Redesigning a minibinder against a MerR family regulator

The target is a MerR family transcriptional regulator from the Terrabacteria group of bacteria, and the sequence used here may be a single domain of it. The binding site spans several strands, where hydrophobic side chains lie among charged ones, and extends onto neighboring loops and helices.

Target sequence: MLRVGQAAEMLGVTVETIRRWEAEGRLVVERSGGGQRLVAIGEVTRLRGERRRAASDRPIVAQSARNRFPGIVTRIEKDRVAAVVEVVAGPHRVVSLMTAEAVDELDLRVGDEAVCVVKATNVVVEVPSGREARG

Starting minibinder, 91 residues: SLSKKDLEEYRNGILVQPPMTEEHLEMMKKLAEESDSKILQMMYEHYKESYDSLKEKAKTNPAAKKLFEGRDEDGEGEELMRALVRAYKKQ

Predicted complex (target, then binder):
């Protein structure tokens, strides 16, 4: 048995998502004798299996905003398992870490036009060092 | 093989938060060691550094906390790890 927060961490989702799944009947949450909300490990395992099978069936654009950076592939490094693909998009050098299989399936080559797509929630905004504190 | 300079250049070219859980990072590290893949080791190091940075920021920044808590909400990290494991098993 896992606490709801532990289940959320294992799945990489928010506790709010776990609560929504409970409300929708997708997930069983039980109470301990101390009132803690608990999720059986089997429920987490089942949900992971469902996400794996369904992940490629959903349009990613329909679920979250995407940032798009059109550019040119300038470097590909590949081994048996993994690959690095570098795309120059305007003044920016964008690096994608992919599987070797994905590079082969897309038939990516240096010189190809490509679009780097980044989920908005995966973009981190940092301030330059030396900026004075506010407040 | 990849040099220290190559690794530094790749790190400087990426400013995105990885969709990774701690379990994904542990799996990626183990797989990099088992496969002897220098690229996969670099992927692990990059994602681990980004993960730790976001986790630290999440302690004091509500926006960063929200990003960190839902980091694999769409299952992209799970899909990546599944694909890497599949590629390793094929050879």
């Amino acid at each position: 048995m896992l606490r709801v927060g532990q289940a959320a961490e294992m799945l990489g989702v928010t506790v709010e998502t776990i609560r929504r799944w409970e409300a929708e009947g997708r997930l069983v949450v039980e109470r301990s004798g101390g009132g803690q909300r608990l999720v059986a490990i089997g429920e987490v395992t089942r949900l992971r299996g469902e996400r794996r099978r369904a992940a490629s069936d959903r349009p990613i654009v329909a679920q979250s905003a995407r940032n798009r950076f059109p550019g040119i592939v300038t470097r590909i490094e590949k081994d048996r398992v993994a690959a690095v693909v570098e795309v120059v998009a305007g003044p920016h050098r964008v690096v994608s870490l992919m599987t070797a299989e994905a590079v082969d399936e897309l038939d990516l080559r240096v010189g190809d036009e490509a679009v780097c797509v980044v989920k908005a929630t995966n973009v981190v905004v940092e301030v330059p060092s030396g900026r004075e504190a506010r407040g | 093989s990849l040099s220290k300079k190559d690794l530094e250049e790749y790190r400087n070219g990426i400013l995105v938060q990885p969709p990774m859980t701690e379990e994904h990072l542990e799996m990626m590290k183990k797989l990099a060691e088992e496969s002897d893949s220098k690229i996969l080791q670099m992927m692990y190091e990059h994602y681990k550094e980004s993960y730790d940075s976001l986790k630290e920021k999440a302690k004091t920044n509500p926006a960063a906390k929200k990003l960190f808590e839902g980091r694999d909400e769409d299952g992209e990290g799970e899909e990546l790890m599944r694909a890497l494991v599949r590629a390793y098993k094929k050879q």

All structures and outcomes described here are model predictions, and none comes from an experiment.

At the start, the binder's first and third helices rest on the strands around target V84, V95 and L97, while its fifth helix reaches target V81, T99 and E101. Each trial makes one or more replacements in the parent sequence, meaning the best design so far, and is judged against it. Replacements always refer to the binder.

Trial 1 makes E73D, and the modelled interaction stays about the same, so the parent sequence stands. In a binder loop, E73 lies against target V13 and T17 and hydrogen bonds with G12, T14 and T17. The shorter aspartate trades these for a salt bridge to target R20, and the binder shifts its position.

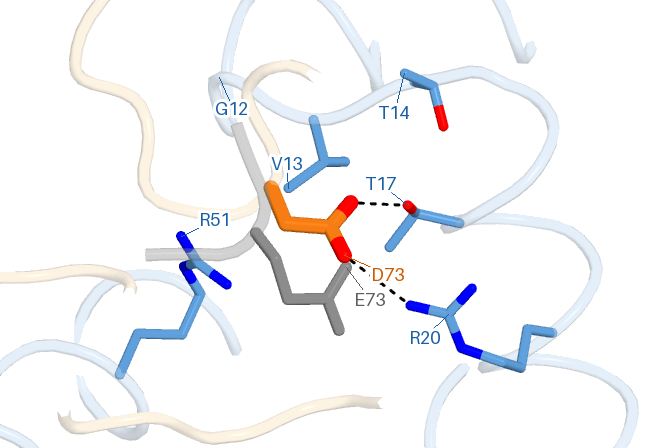
E73D near target G12, T14, T17 and R20, with the old side chain in gray, the new one in orange and target residues in blue. Each close-up shows one of several predicted models, with close polar atoms joined by dashes; the description keeps to bonds found in a majority of the models.

Trial 2, Y10F, outperforms the parent sequence in silico by a wide margin and is carried forward. The tyrosine in the first helix rests on target V95. Phenylalanine keeps that contact and adds target R75, E77 and V84. Without a hydroxyl that needs water or a polar partner, the ring may settle more easily among the valines and the carbon stems of the charged residues.

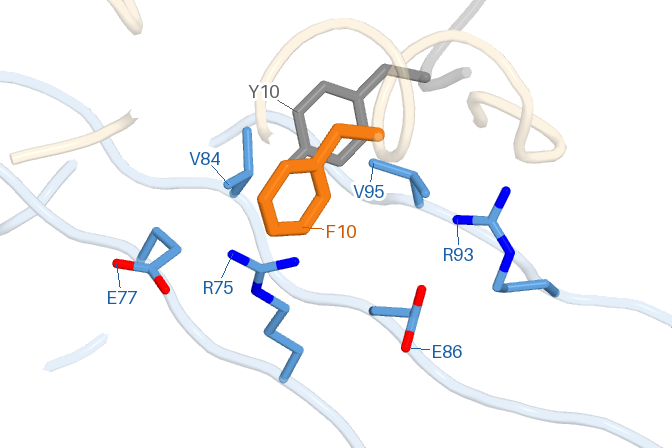
Y10F beside target R75, E77, V84 and V95.

Trial 3 tries I39Y, which the calculation strongly disfavors. In the third helix, I39 nestles against target E77, K78, D79, A82 and A83. With tyrosine, the model cannot place the binder reliably. The ring may be too large for this spot, though there are no dependable new contacts to confirm that.

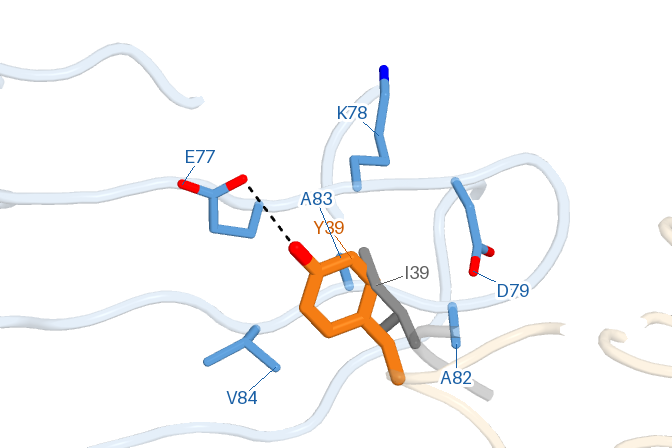
I39Y with target E77, K78, D79, A82 and A83.

Trial 4 combines G13A/L15M/I39V/Y47F, and the design is far less likely to bind, by the model. Binder A13 sits closer against target R93 and V95, and F47 still meets target L97. However, binder M15 loses the leucine's contact with L97, and V39 falls short of target E77 and K78. Thinner packing could explain the drop, but no single replacement can be blamed.

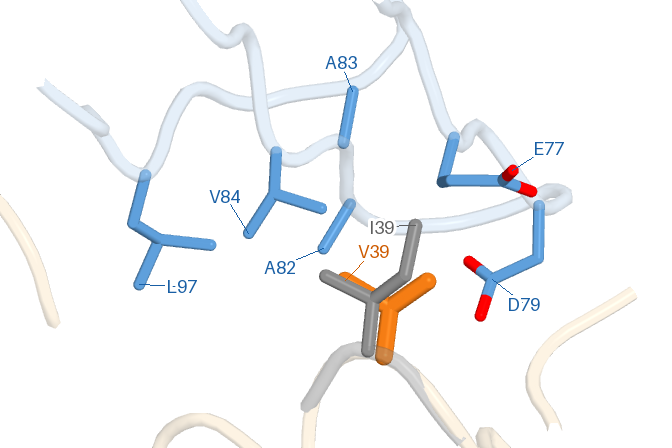
I39V near target E77, D79, A82 and A83, with the old binder laid onto the new pose.

With M42F/A63S in trial 5, the modelled interaction gets stronger, and both replacements join the parent sequence. In the third helix, M42 touches target V84, whereas phenylalanine spans V84 and L97, a good chemical match for a broad nonpolar ring. In the fourth helix, S63 brushes target V123 through V125, where alanine had no lasting contact, and nearby binder N61 gains a hydrogen bond to the V125 backbone. Either change could be responsible.

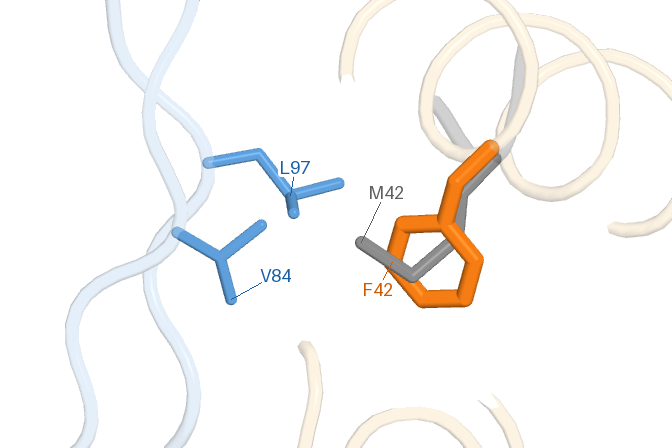
M42F next to target V84 and L97.

Trial 6, F10Y/S37Q, underperforms in silico and is set aside. The restored tyrosine keeps the phenylalanine's neighbors and hydrogen bonds to target R75. Binder loop residue 37 exchanges its hydrogen bond to target D79 for bonds to the backbone of R80 and V81, while binder Y47 loses target L97. The contacts do not clearly explain the decline, although it agrees with the earlier preference for phenylalanine.

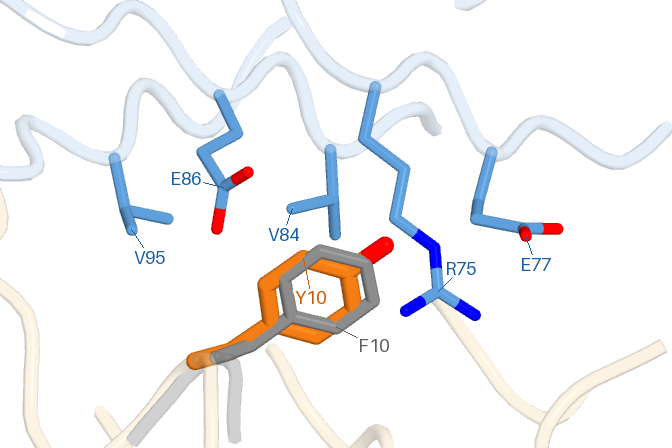
F10Y among target R75, E77, V84 and V95, with the old binder superimposed on the new pose.

Trial 7 introduces L54I/L80F, which the calculation favors, and the pair is kept. Position 54 in the third helix gives up a faint contact with target V124. In the fifth helix, L80 only grazes target T99, but phenylalanine lies across L97, M98 and T99. Wider coverage of this largely nonpolar strand is a plausible cause, though neither replacement is tested alone.

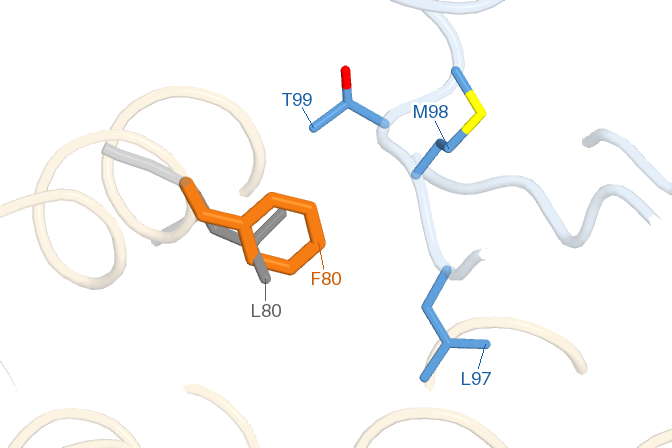
L80F by target L97, M98 and T99, with the old binder laid onto the new pose.

Trial 8 makes E34K and performs about as well as the parent sequence in silico, so it is not adopted. Neither side chain at this second-helix position holds a contact with the target, which probably explains why reversing the charge matters so little.

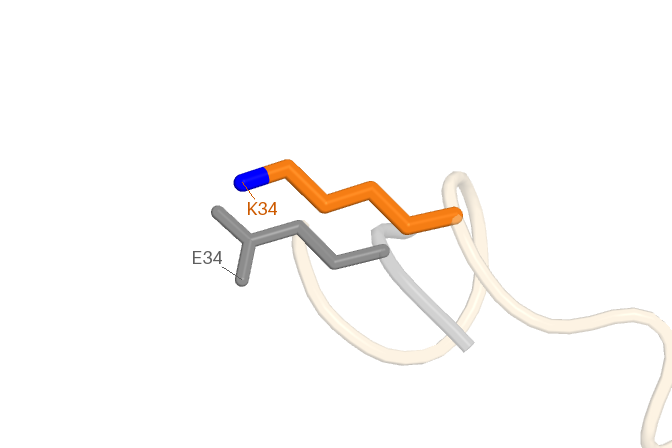
E34K, with no target residue close enough to draw.

In trial 9, Y88E leaves the design about equally likely to bind, by the model, and the tyrosine stays. Y88, in the fifth helix, just reaches target V81. Glutamate rests against it and forms a salt bridge and a backbone hydrogen bond with target R80. Such pairs may bring little net gain when water competes for both charges.

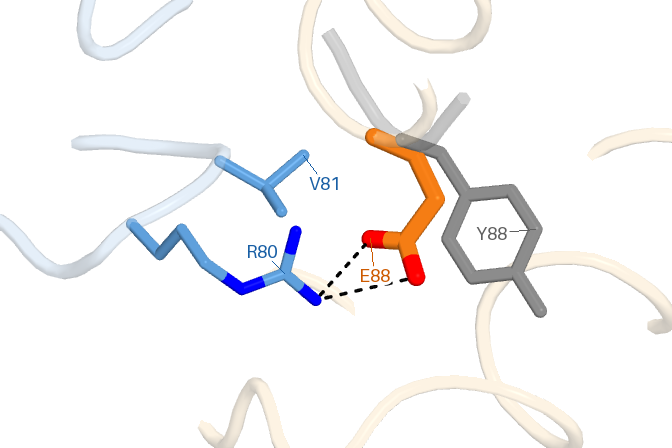
Y88E near target R80 and V81, with the old binder overlaid on the new pose.

Trial 10 pairs R11K/E69D, and the calculation is indifferent, leaving the parent sequence unchanged. Both replacements preserve charge. Position 11 in the first helix stays clear of the target, while position 69 in the fourth swaps a glancing contact with target R26 for one with R20.

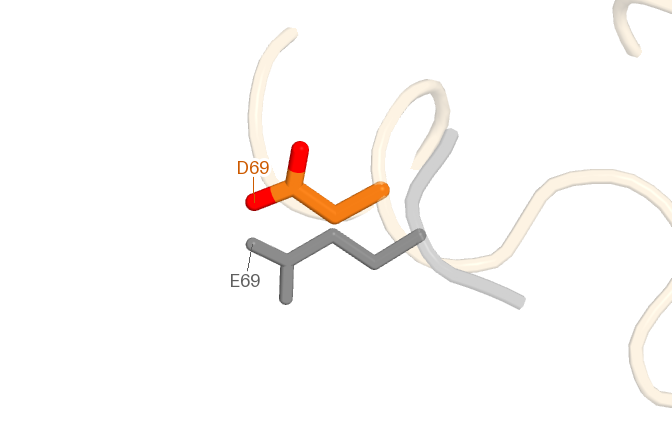
E69D, with no target residue within drawing distance.

Trial 11 tests F10M, and the modelled interaction gets weaker. Of the phenylalanine's partners on the target, R75, E77, V84 and V95, methionine retains only V84. Being hydrophobic is apparently not enough at this position.

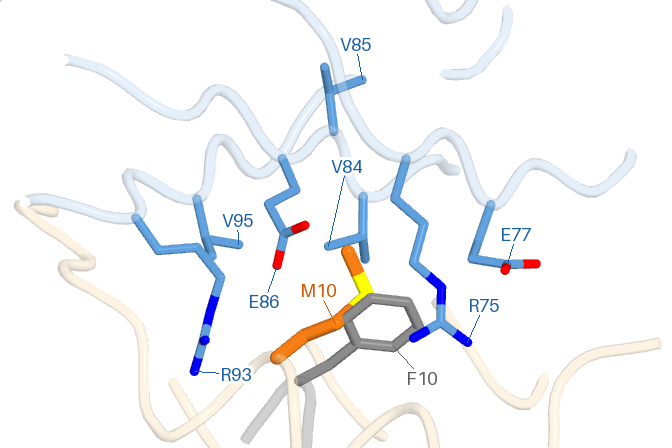
F10M with target R75, E77, V84 and V95.

Trial 12, F10L/H46I, comes out about level with the parent sequence in silico and is not kept. Leucine also retains only target V84, and isoleucine takes over the histidine's contact with target L97 from the third helix. The contacts do not show why this fares differently from F10M. Leucine may suit the site better than the more flexible methionine, or H46I may offset a loss.

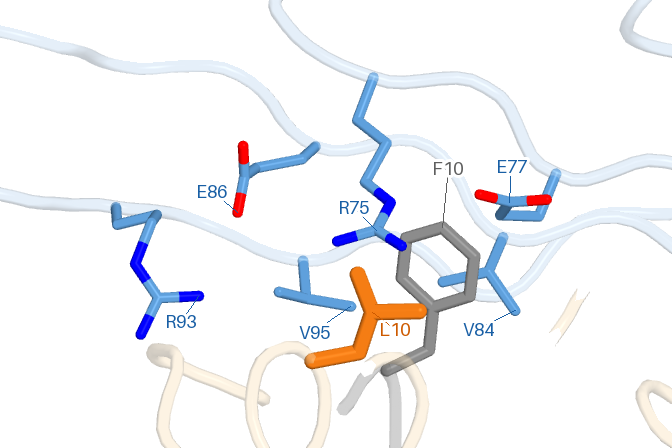
F10L with target R75, E77, V84 and V95.

Trial 13 brings V16P/P19N/E69D/G70N, making the design more likely to bind, by the model, and all four enter the parent sequence. Binder loop residue 16 moves from target V118 and N122 to L97, and N19 now skims N122. In the fourth helix, D69 makes a backbone hydrogen bond to target R20, despite lying near the like-charged E24, and N70 lightly meets target R20 and R26. Relocating a proline may shape the loop to suit the strands, but the credit cannot be divided.

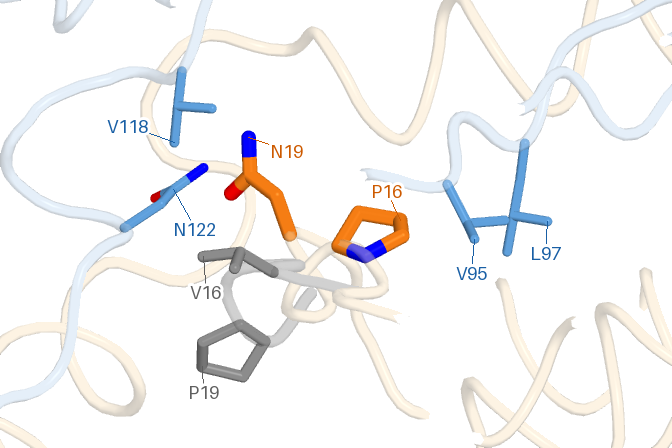
V16P and P19N near target V95, L97, V118 and N122.

Trial 14 makes R71E/G75F and is disfavored by the calculation. In the loop after the fourth helix, R71 forms a salt bridge with target E24 and a backbone hydrogen bond to target R20. Glutamate keeps neither, perhaps because E24 repels it. Binder F75 also loses the glycine's slight contact with target T14, so either replacement may contribute.

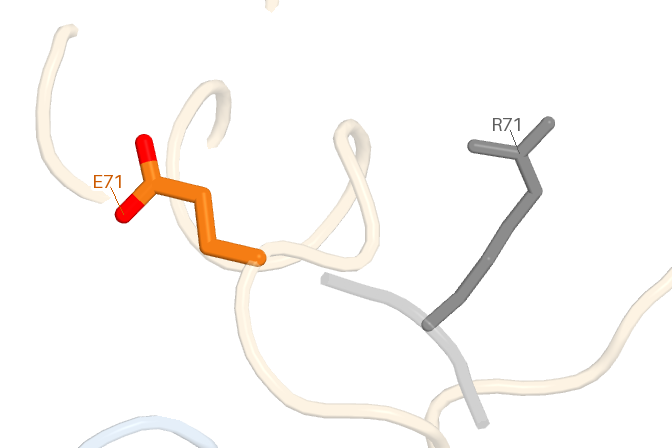
R71E, with the old binder laid onto the new pose and no target residue near enough to draw.

Trial 15, F42W, underperforms the parent sequence in silico. Tryptophan covers target V84 and L97 just as phenylalanine does, but the neighboring binder M43 loses target A82 and M98. Although binder F10, L40 and L84 gain contacts, the larger ring may disturb the fit of the third helix.

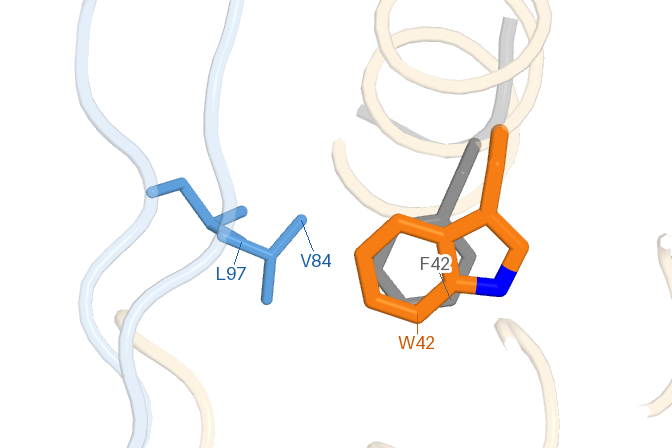
F42W next to target V84 and L97.

With I54Q/S63I in trial 16, the modelled interaction gets much weaker. Binder S63 lies against target V124 and hydrogen bonds to the V125 backbone. Isoleucine has no hydroxyl and loses both contacts, and the bond from binder N61 to V125 disappears too. Position 54 loses only a marginal contact with V124, so the serine seems the likelier cause, though it is not isolated.

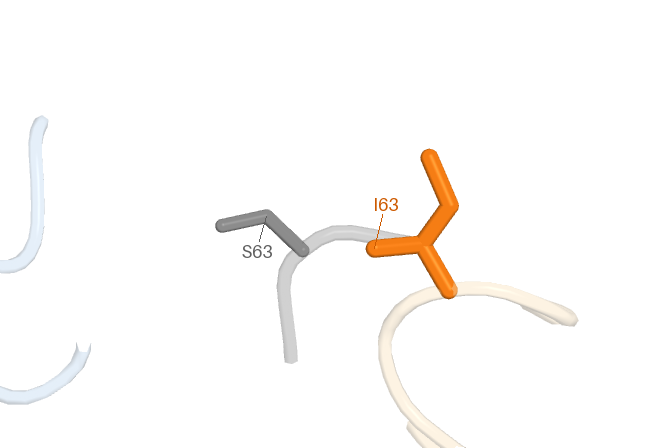
S63I, with the old binder superimposed on the new pose and no target residue close enough to draw.

Trial 17 combines F10Y/I14H/F42Y/K57L and is strongly disfavored by the calculation. No reliable binding arrangement emerges, so only the old contacts offer clues. The replacements add hydroxyls to rings that rest on target V84, alter a loop residue whose backbone pairs with target R93 and V95, and remove the lysine that forms a salt bridge with target E126. Any of these could matter.

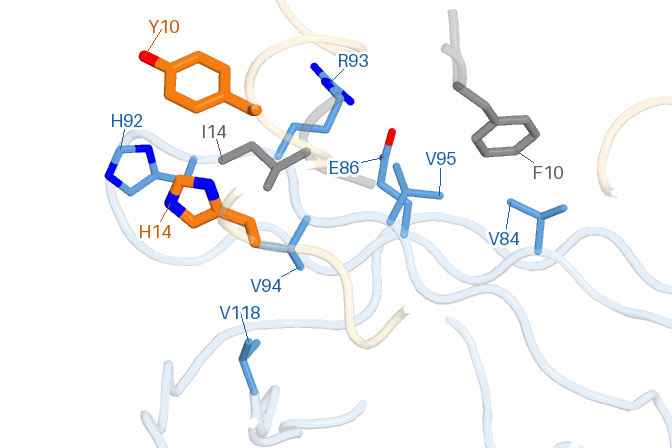
F10Y and I14H near target V84, H92, R93 and V95, with the variant laid onto the earlier design's pose.

Trial 18, F10W/Q17P/S35Y/F80L, underperforms by a large margin in silico. The binder shifts, and W10 keeps target V84 and V95 and hydrogen bonds to E86 but loses R75 and E77. Binder P17 settles against target N122, binder Y35 grazes target R80, and leucine at position 80 no longer reaches target M98 and T99. The lost packing may outweigh the gains, though the individual effects are unknown.

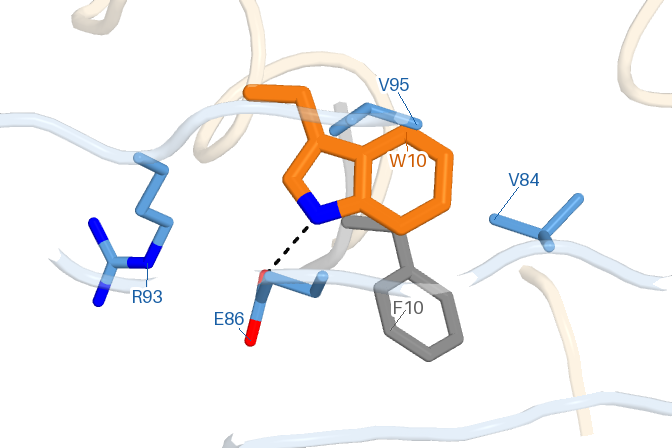
F10W by target V84, E86, R93 and V95, with the old binder overlaid on the new pose.

The best design overall comes from trial 13 and carries Y10F/V16P/P19N/M42F/L54I/A63S/E69D/G70N/L80F. It far outperforms the starting design in silico, and its interface is predicted with confidence.

Final sequence: SLSKKDLEEFRNGILPQPNMTEEHLEMMKKLAEESDSKILQFMYEHYKESYDSIKEKAKTNPSAKKLFDNRDEDGEGEEFMRALVRAYKKQ

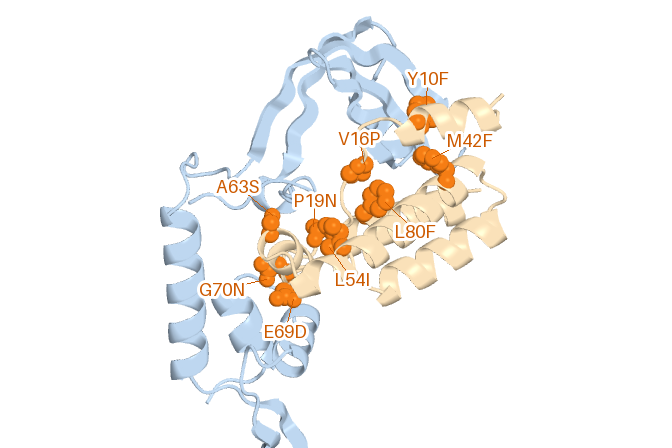
The whole final complex, with the target in pale blue, the binder in pale orange and side chains that differ from the start as orange spheres.

The predictions favor a binder that covers the target's strands with nonpolar side chains of the right size. The clearest case is phenylalanine at binder position 10, against target V84 and V95, where tyrosine and methionine do worse and leucine holds level only in the one test alongside H46I. Phenylalanine also appears to suit position 42, over target V84 and L97, and position 80, over target M98 and T99, although each arrives with another replacement. Isoleucine fits position 39, and binder L15, P16, M43, H46 and Y47 gather around target L97.

Around that center, the favored design uses well-placed polar contacts. The backbone of binder I14 pairs with a target strand, binder N61 and the small S63 bond to the backbone of target V125, and the positive K57 and R71 meet target E126 and E24. Variants that replace I14, K57, S63 or R71 all fare worse, though always alongside other changes. The predictions argue against oversized rings, namely tyrosine at 39 and tryptophan at 42, and show little benefit from reversing a charge away from the interface or adding a salt bridge to target R80.